The target, an HTH arsR-type domain-containing protein from Methanomicrobia (possibly one domain of it): MPDAEKRTNAILRILEDQHPHSVSEIASRVNISEEKVELFLRFLAKYGFVTYDEDKKTATIRADSFSLKETSL

The starting antibody Fv: VH: QVQLVQSGAEVKKPGSSVKVSCKASGYTDDDDIIHWVRQAPGQGLEWMGWIFPEFAFRQYNEKFKGRVTITADKSTSTAYMELSSLRSEDTAVYYCARGRGYLEYWGQGTTVTVSS VL: DIQMTQSPSSLSASVGDRVTITCKASQNINNKLAWYQQKPGKAPKSLISSASNLQSGVPSRFSGSGSGTDFTLTISSLQPEDFATYFCQQHLSPPPTFGQGTKVEIK

Co-folded model of the target and the binder:
Amino acid sequence: MPDAEKRTNAILRILEDQHPHSVSEIASRVNISEEKVELFLRFLAKYGFVTYDEDKKTATIRADSFSLKETSL
Amino acid sequence: QVQLVQSGAEVKKPGSSVKVSCKASGYTDDDDIIHWVRQAPGQGLEWMGWIFPEFAFRQYNEKFKGRVTITADKSTSTAYMELSSLRSEDTAVYYCARGRGYLEYWGQGTTVTVSS
Amino acid sequence: DIQMTQSPSSLSASVGDRVTITCKASQNINNKLAWYQQKPGKAPKSLISSASNLQSGVPSRFSGSGSGTDFTLTISSLQPEDFATYFCQQHLSPPPTFGQGTKVEIK
């Protein structure tokens, strides 16, 4: 539980710069599988927190996603 | 096929807390999202919050002003919703539901009655 | 928050009638609209997702249509087991929000 929350916060911090970040980059930086990173990014994309590019396997935080910074982690 | 089984009915006094459990039977996987929804007598459905257990990612309806806490224990396939500082307006049936966007599977509901 | 408004709030119908319930979203939700059926004392049951996608085990007399802001649930020939309250729900963006419900009663 603390480790999962720590990893989630690390992923969100990577996305905060509003540049595209790849599944492979995030997985390496956070030290979890690409499968789990993609699962989380697809969830975030489904609910409009990020834009996910299927071809490039990259995610970018949406500019209007300020509510993501206010979620209880 | 998934079944969600919730803890039993509760009668509570104003100012106290309630913690409702929701145990999944059957297969669950890493992309499961657990929602909590309540329904006051004669009223509609009100979303309380969710948890994405794999990432401990939570989001709550602001209406509850920090009174709600949603947790999950993956080892027992059980989610929990705790509502504190109970008021008479919190008298409702509390449902857990599971889905990836819409609420595909629902628990049977837990009646919480808040009265003096 | 995206507000969901159902019409009518209630209706009376006979077995065999065609029943139509509408749901309007306060902003574009694409096709991300679900319908639920709730009988007294029971949890809601998922009927339709993504505006028109019928859930497994739901009778084919139920159908959904619409996109954007205007959505419809249709029961082509009402059966005795269909007397219930129906809710729409947008699942495009958090928080998920519900219509106020439409009660379908026996005439």

The site was a largely hydrophobic helical surface built from target Leu39, Phe40, Phe43 and Tyr47, bordered by Glu5, Thr8, Lys36 and Lys46 and by the loop residues Phe49, Leu68 and Thr71. Heavy CDR-H2 covered much of it with Trp50, Phe52, Phe55 and Phe57, while heavy Glu54 formed a salt bridge with target Lys36. The CDR-H3 backbone hydrogen-bonded to target Lys46 and Tyr47, and light Pro94 rested against target Tyr47 and Phe49.

Residues are numbered sequentially along each chain, not by an antibody scheme. Every structure, gain, loss and neutral result described here was computed rather than measured.

## Mutant 1: heavy 30, 50, 55 and 56

Heavy D30Y/W50V/F55H/A56H gave a predicted loss against the starting design. Val50 no longer reached target Tyr47. His55 met target Phe43 but gave up phenylalanine's contacts with Lys36, Leu39 and Phe40 and the backbone hydrogen bond to Thr8. His56 added target Ala4, Tyr30 only grazed Tyr47, and the pose shifted. New contacts from heavy Asp31 and Phe52 apparently did not make up for the lost aromatic packing.

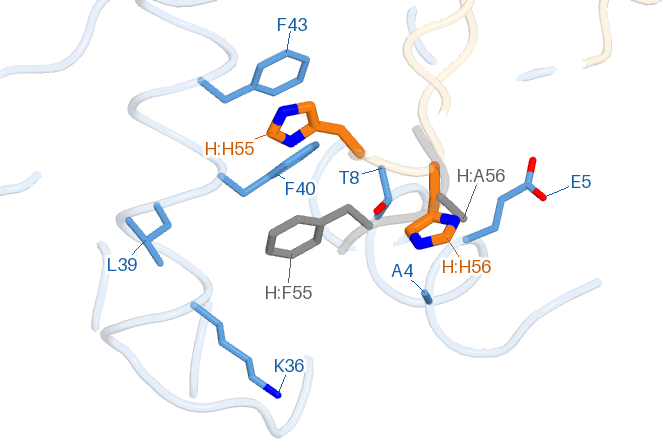
Heavy F55H/A56H near target Ala4, Glu5, Thr8, Phe40 and Phe43, with old side chains gray, new ones orange and target residues blue. The close-ups each come from a single predicted structure, whose polar contacts are dashed; the text goes by what most predictions agree on, which may be fewer bonds.

## Mutant 2: heavy 50, 54, 55 and 57

Predicted binding was much weaker with heavy W50F/E54Q/F55I/F57N, and the Fv could not be placed reliably on the target. The swaps shrank or removed aromatic side chains and neutralized the partner of target Lys36. Any of them could have been responsible.

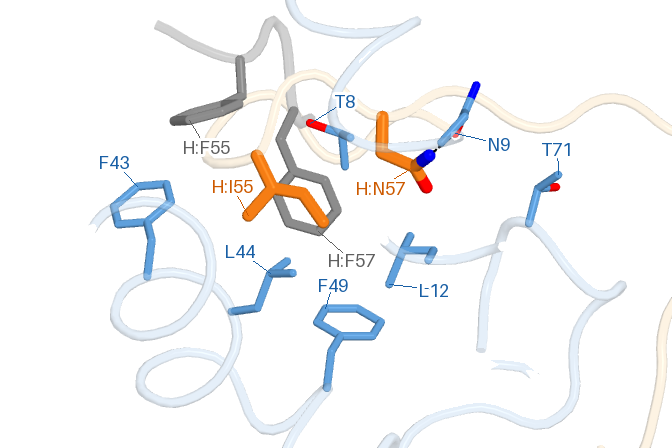
Heavy F55I/F57N with target Thr8, Leu12, Phe43, Leu44 and Phe49.

## Mutant 3: heavy 33 and 55

Heavy I33T/F55Y left predicted binding about the same. Ile33 had packed against target Phe43 and Tyr47, whereas the smaller, polar Thr33 only brushed Tyr47. Tyr55 kept the backbone hydrogen bond to target Thr8 and the contact with Phe40, but left Lys36 and Leu39. The thinner packing did not explain the neutral result, and the starting design remained the running best.

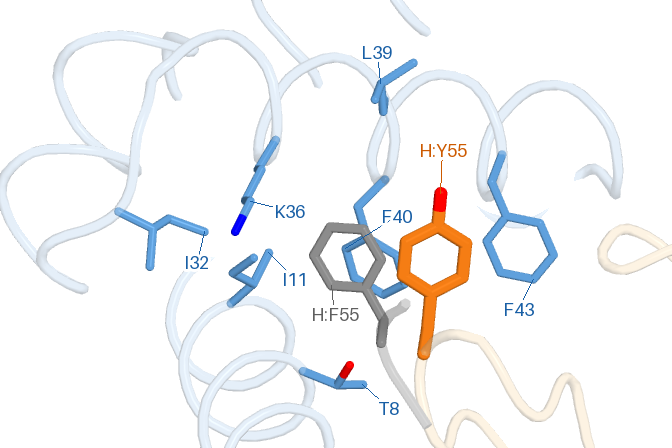
Heavy F55Y among target Thr8, Lys36, Leu39, Phe40 and Phe43.

## Mutant 4: heavy 50 and 54

The pair heavy W50Y/E54T was predicted to destabilize the complex severely. No dependable pose emerged. Tyrosine offers target Tyr47 less surface than tryptophan, and threonine cannot form a salt bridge with target Lys36, but the two costs could not be separated.

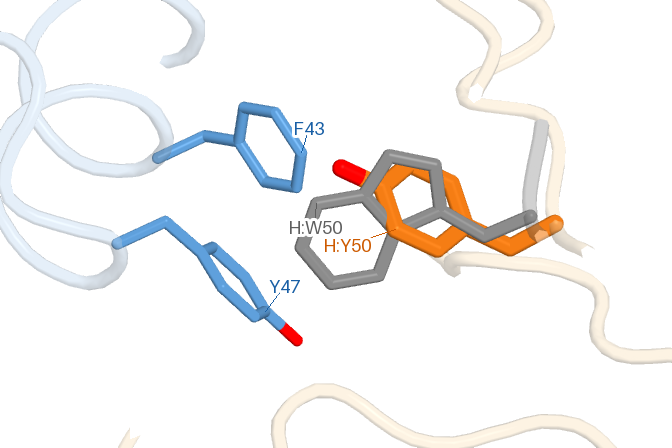
Heavy W50Y beside target Phe43 and Tyr47.

## Mutant 5: heavy 55 and 57

A large predicted loss followed heavy F55L/F57N, and the binding geometry became uncertain. The original rings had flanked target Phe40, with Phe57 also reaching Phe43, Leu68 and Thr71. Leucine preserves hydrophobicity without the flat face, while a small polar asparagine is probably a poor match for such an oily surface.

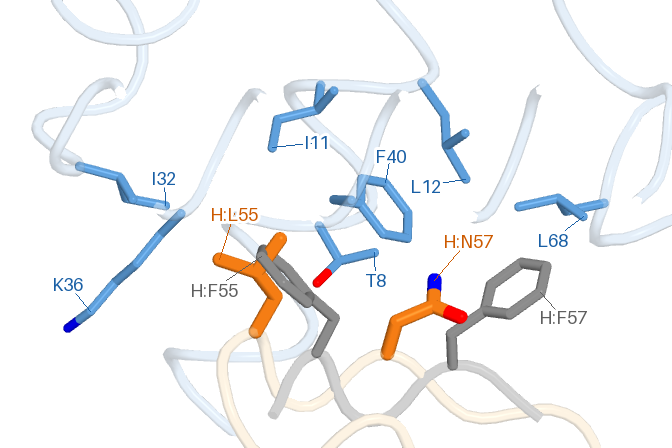
Heavy F55L/F57N with target Thr8, Leu12, Lys36, Phe40 and Leu68.

## Mutant 6: light 93

Light S93N made no appreciable difference to predicted binding. Ser93, in CDR-L3, had only skimmed target Tyr47, and Asn93 found no lasting partner. Exchanging small polar residues at the rim seemed to matter little, and the swap was not kept.

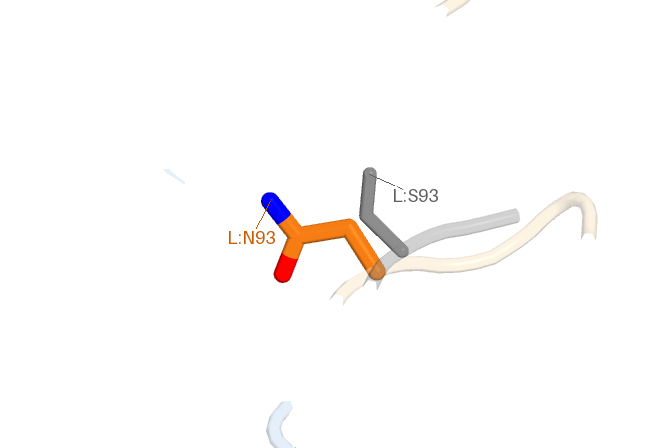
Light S93N, with the old binder laid onto the new pose and no target residue near enough to draw.

## Mutant 7: light 92

With light L92V, the modelled interface neither improved nor deteriorated. The shorter valine lost leucine's marginal touch on target Tyr47, while nearby light Pro94 picked up target Phe66. These peripheral adjustments left the starting design as the running best.

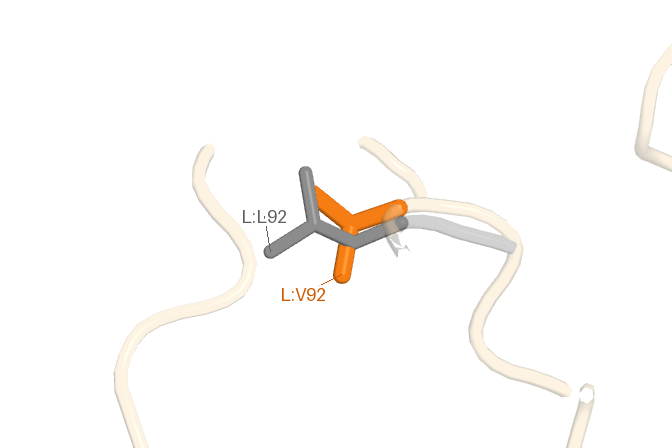
Light L92V, with the old binder superimposed on the new pose and no target residue within drawing range.

## Mutant 8: heavy 52

Heavy F52Y was predicted to be roughly neutral and was not carried forward. Tyr52 stayed against target Phe43 but lost Phe40. Elsewhere, heavy Glu62 no longer sat close to the like-charged target Glu70. The position appeared to tolerate a hydroxyl on its ring without profiting from it.

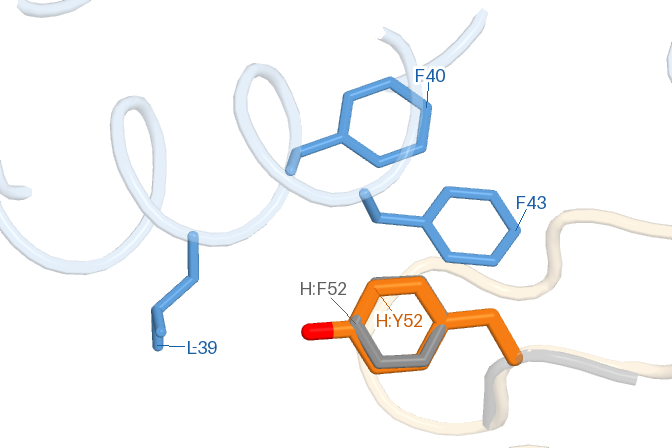
Heavy F52Y facing target Leu39, Phe40 and Phe43.

## Mutant 9: heavy 50 and 57

The combination heavy W50I/F57I was expected to hurt binding. Its pose was too uncertain for new contacts to be assigned. Both replacements were hydrophobic, which suggested that hydrophobicity alone was insufficient: branched isoleucines probably cannot cover target Tyr47, Phe40 and Phe43 as broad rings do.

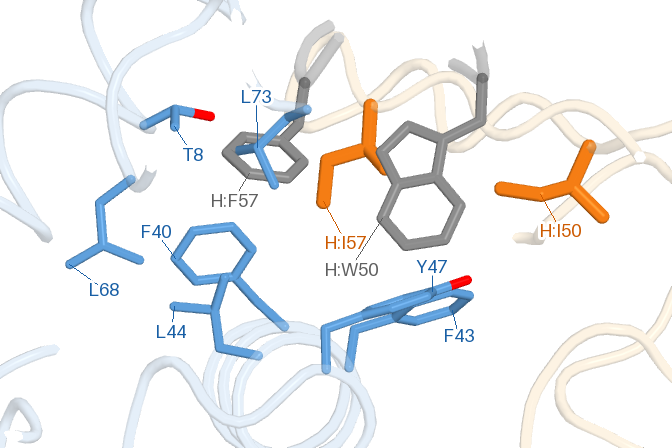
Heavy W50I/F57I with target Phe40, Phe43, Leu44, Tyr47 and Leu68.

## Mutant 10: heavy 57 and light 92

Heavy F57R together with light L92E made predicted binding far weaker. The model could not settle on a trustworthy pose. Both swaps replaced hydrophobic residues with charges. Arg57 was the likelier cause, since Phe57 had lain against target Phe40, Phe43 and Leu68 while light Leu92 was peripheral, but neither swap was tested alone.

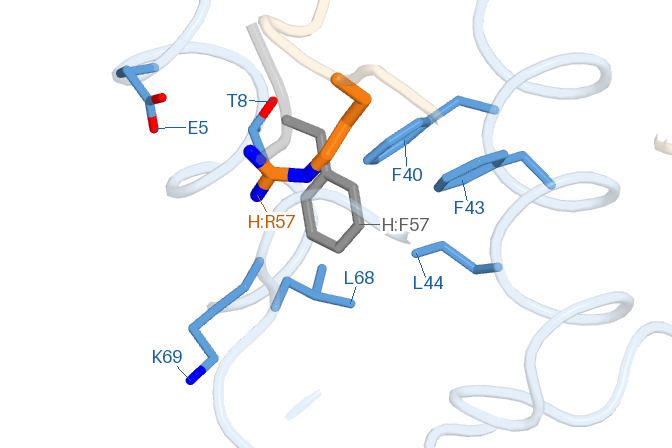
Heavy F57R near target Glu5, Phe40, Phe43, Leu44 and Leu68.

## Mutant 11: heavy 100

Heavy R100N produced a large predicted gain and became the running best. Arg100, in CDR-H3, had hydrogen-bonded to target Lys46 and Tyr47 through its backbone. Asn100 kept the backbone bond to Lys46, added further hydrogen bonding and packed against that lysine, though the bond to Tyr47 lapsed.

A short, neutral amide probably suited the lysine better than a long side chain of the same charge. Elsewhere, heavy Phe55 gained packing with target Thr8, and heavy Glu62 no longer lay near target Glu70.

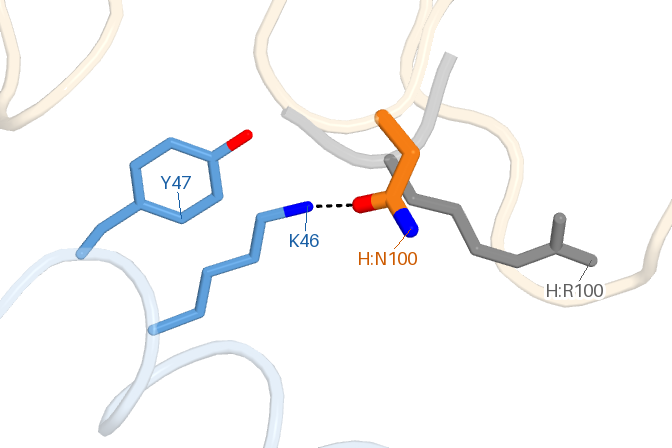
Heavy R100N next to target Lys46 and Tyr47.

## Mutant 12: heavy 52

The modelled interface deteriorated sharply with heavy F52I. In the running best, Phe52 spanned target Leu39, Phe40 and Phe43, but Ile52 reached only Phe43. The pose shifted, and heavy Phe55 lost its packing with target Thr8. Since tyrosine had been tolerated here, the position seemed to need the breadth of an aromatic ring.

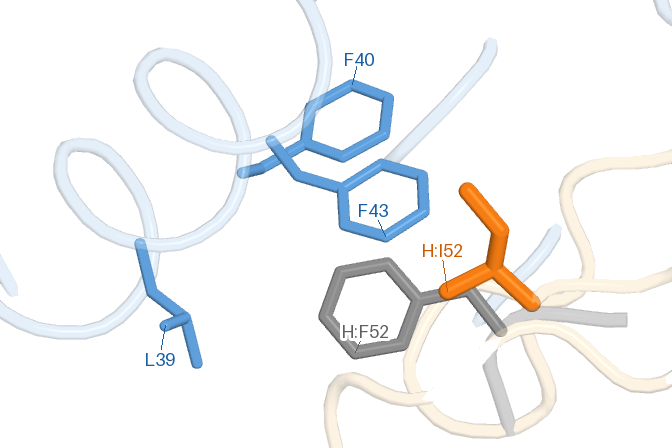
Heavy F52I opposite target Leu39, Phe40 and Phe43.

## Mutant 13: heavy 55

On its own, heavy F55Y was predicted to destabilize the complex considerably. Tyr55 kept target Leu39, Phe40 and the backbone bond to Thr8, but traded packing with Thr8 and Lys36 for a hydrogen bond to the Lys36 backbone. That bond may not have repaid the lost packing. The same swap had been neutral alongside heavy I33T in the starting design, so its cost apparently depended on context.

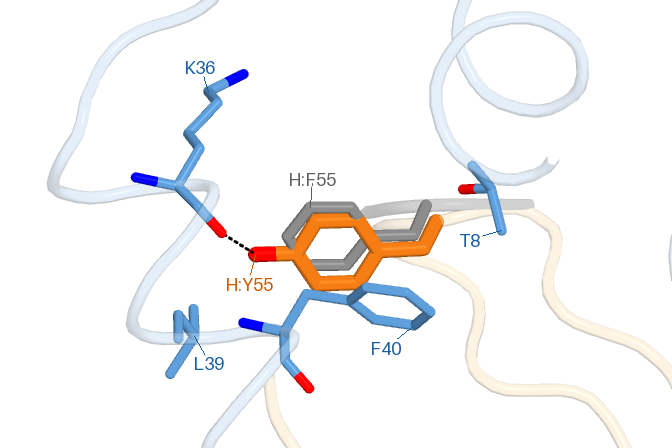
Heavy F55Y with target Thr8, Lys36, Leu39 and Phe40.

## Mutant 14: heavy 52 and light 93

Predicted binding was stronger with heavy F52W and light S93R, and both entered the running best. Trp52 covered target Leu39, Phe40 and Phe43, as phenylalanine had, but with a larger ring system. Light Arg93 exchanged serine's faint touch on target Tyr47 for an unpromising position near the like-charged target Arg62.

Heavy Glu54 gained packing with target Lys36, while heavy Phe55 lost packing with Thr8. Tryptophan was the more plausible source of the gain, although the pairing left that unproven.

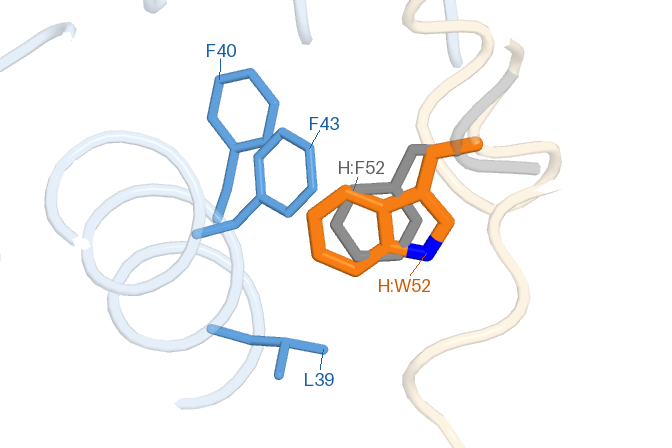
Heavy F52W against target Leu39, Phe40 and Phe43.

## Mutant 15: light 32 and 92

Light K32R/L92V brought a predicted loss. Arg32, in CDR-L1, came just within reach of target Lys46, where lysine had made no lasting contact. Val92 grazed target Lys46 and Tyr47 as leucine had. Heavy Glu54 lost its packing with target Lys36, and heavy Gln59 gained target Thr71. A positive charge nearer Lys46 may have been unfavorable, but these faint contacts gave no firm explanation.

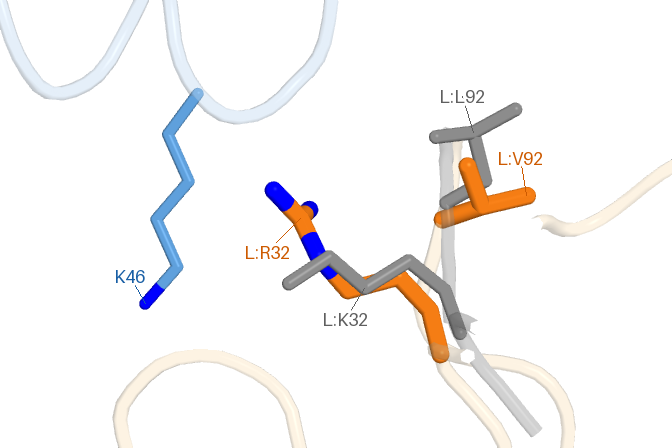
Light K32R/L92V near target Lys46.

## Mutant 16: heavy 28

Heavy T28I was expected neither to help nor to hurt, and the running best stood. Neither threonine nor isoleucine at this CDR-H1 position made sustained contact with the target, so the added hydrophobic surface had no partner.

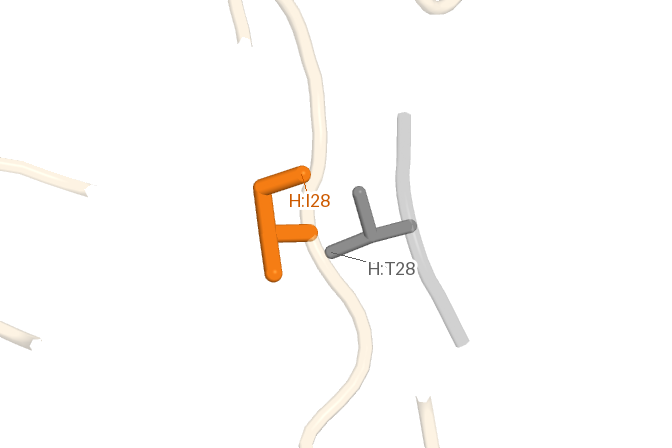
Heavy T28I, with no target residue close enough to show.

## Mutant 17: heavy 33, 56 and 100, and light 96

The modelled interface improved with heavy I33L/A56Y/N100D and light P96M, and all four swaps were kept. Leu33 touched target Phe43 and Tyr47, where isoleucine in the running best had reached only Phe43. Tyr56 retained alanine's contacts with target Ala4 and Glu5 and added a backbone hydrogen bond to Thr71.

Asp100 turned the hydrogen bond with target Lys46 into a salt bridge and also hydrogen-bonded to Tyr47. Light Met96 reached target Tyr47, which proline had not, and light Arg93 was no longer close to target Arg62. Better charge pairing and fuller enclosure of Tyr47 were plausible reasons, but no single swap could be credited.

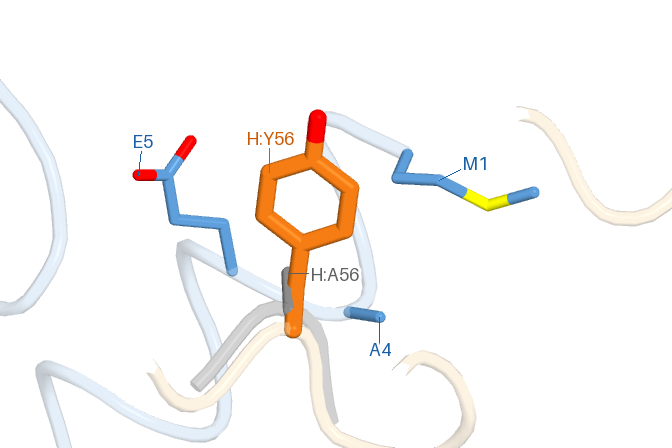
Heavy A56Y beside target Met1, Ala4 and Glu5.

## The resulting design

Mutant 17 was the best design overall: VH: QVQLVQSGAEVKKPGSSVKVSCKASGYTDDDDLIHWVRQAPGQGLEWMGWIWPEFYFRQYNEKFKGRVTITADKSTSTAYMELSSLRSEDTAVYYCARGDGYLEYWGQGTTVTVSS VL: DIQMTQSPSSLSASVGDRVTITCKASQNINNKLAWYQQKPGKAPKSLISSASNLQSGVPSRFSGSGSGTDFTLTISSLQPEDFATYFCQQHLRPPMTFGQGTKVEIK

It differed from the start by heavy I33L/F52W/A56Y/R100D and light S93R/P96M. Its predicted binding was much stronger, and its interface was modelled with confidence.

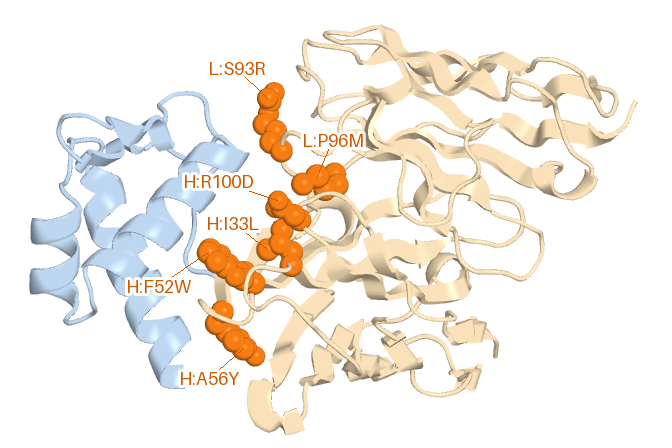
The whole final complex, with the target pale blue, the binder pale orange and side chains that differ from the start as orange spheres.

## What the target wants from a binder

The predictions favored broad aromatic side chains over the hydrophobic helical face. In the final model, heavy Trp52 covered target Leu39, Phe40 and Phe43, Phe55 lay against Lys36, Leu39 and Phe40, and Trp50 met Phe43 and Tyr47. Heavy Phe57 reached furthest, touching target Thr8, Leu12, Phe40, Phe43, Leu44, Phe49, Leu68 and Thr71. The evidence for a ring was clearest at heavy 52, since positions 50 and 57 were only changed in combinations, all predicted losses.

Around this core, the favored design enclosed target Tyr47 with hydrophobic heavy Leu33, light Pro94 and light Met96, and hydrogen-bonded to it through heavy Asp100 and the Gly101 backbone. It answered the bordering charges with their opposites: heavy Glu54 for target Lys36, Asp100 for Lys46 and Arg58 for Glu5. At heavy 100, the predictions preferred a short polar or acidic side chain.

The predictions argued against arginine at heavy 100, against tyrosine in place of heavy Phe55, and against replacing the CDR-H2 rings with aliphatic, small polar or charged residues. Isolated swaps at heavy 28, light 92 and light 93, outside the core, offered little predicted benefit.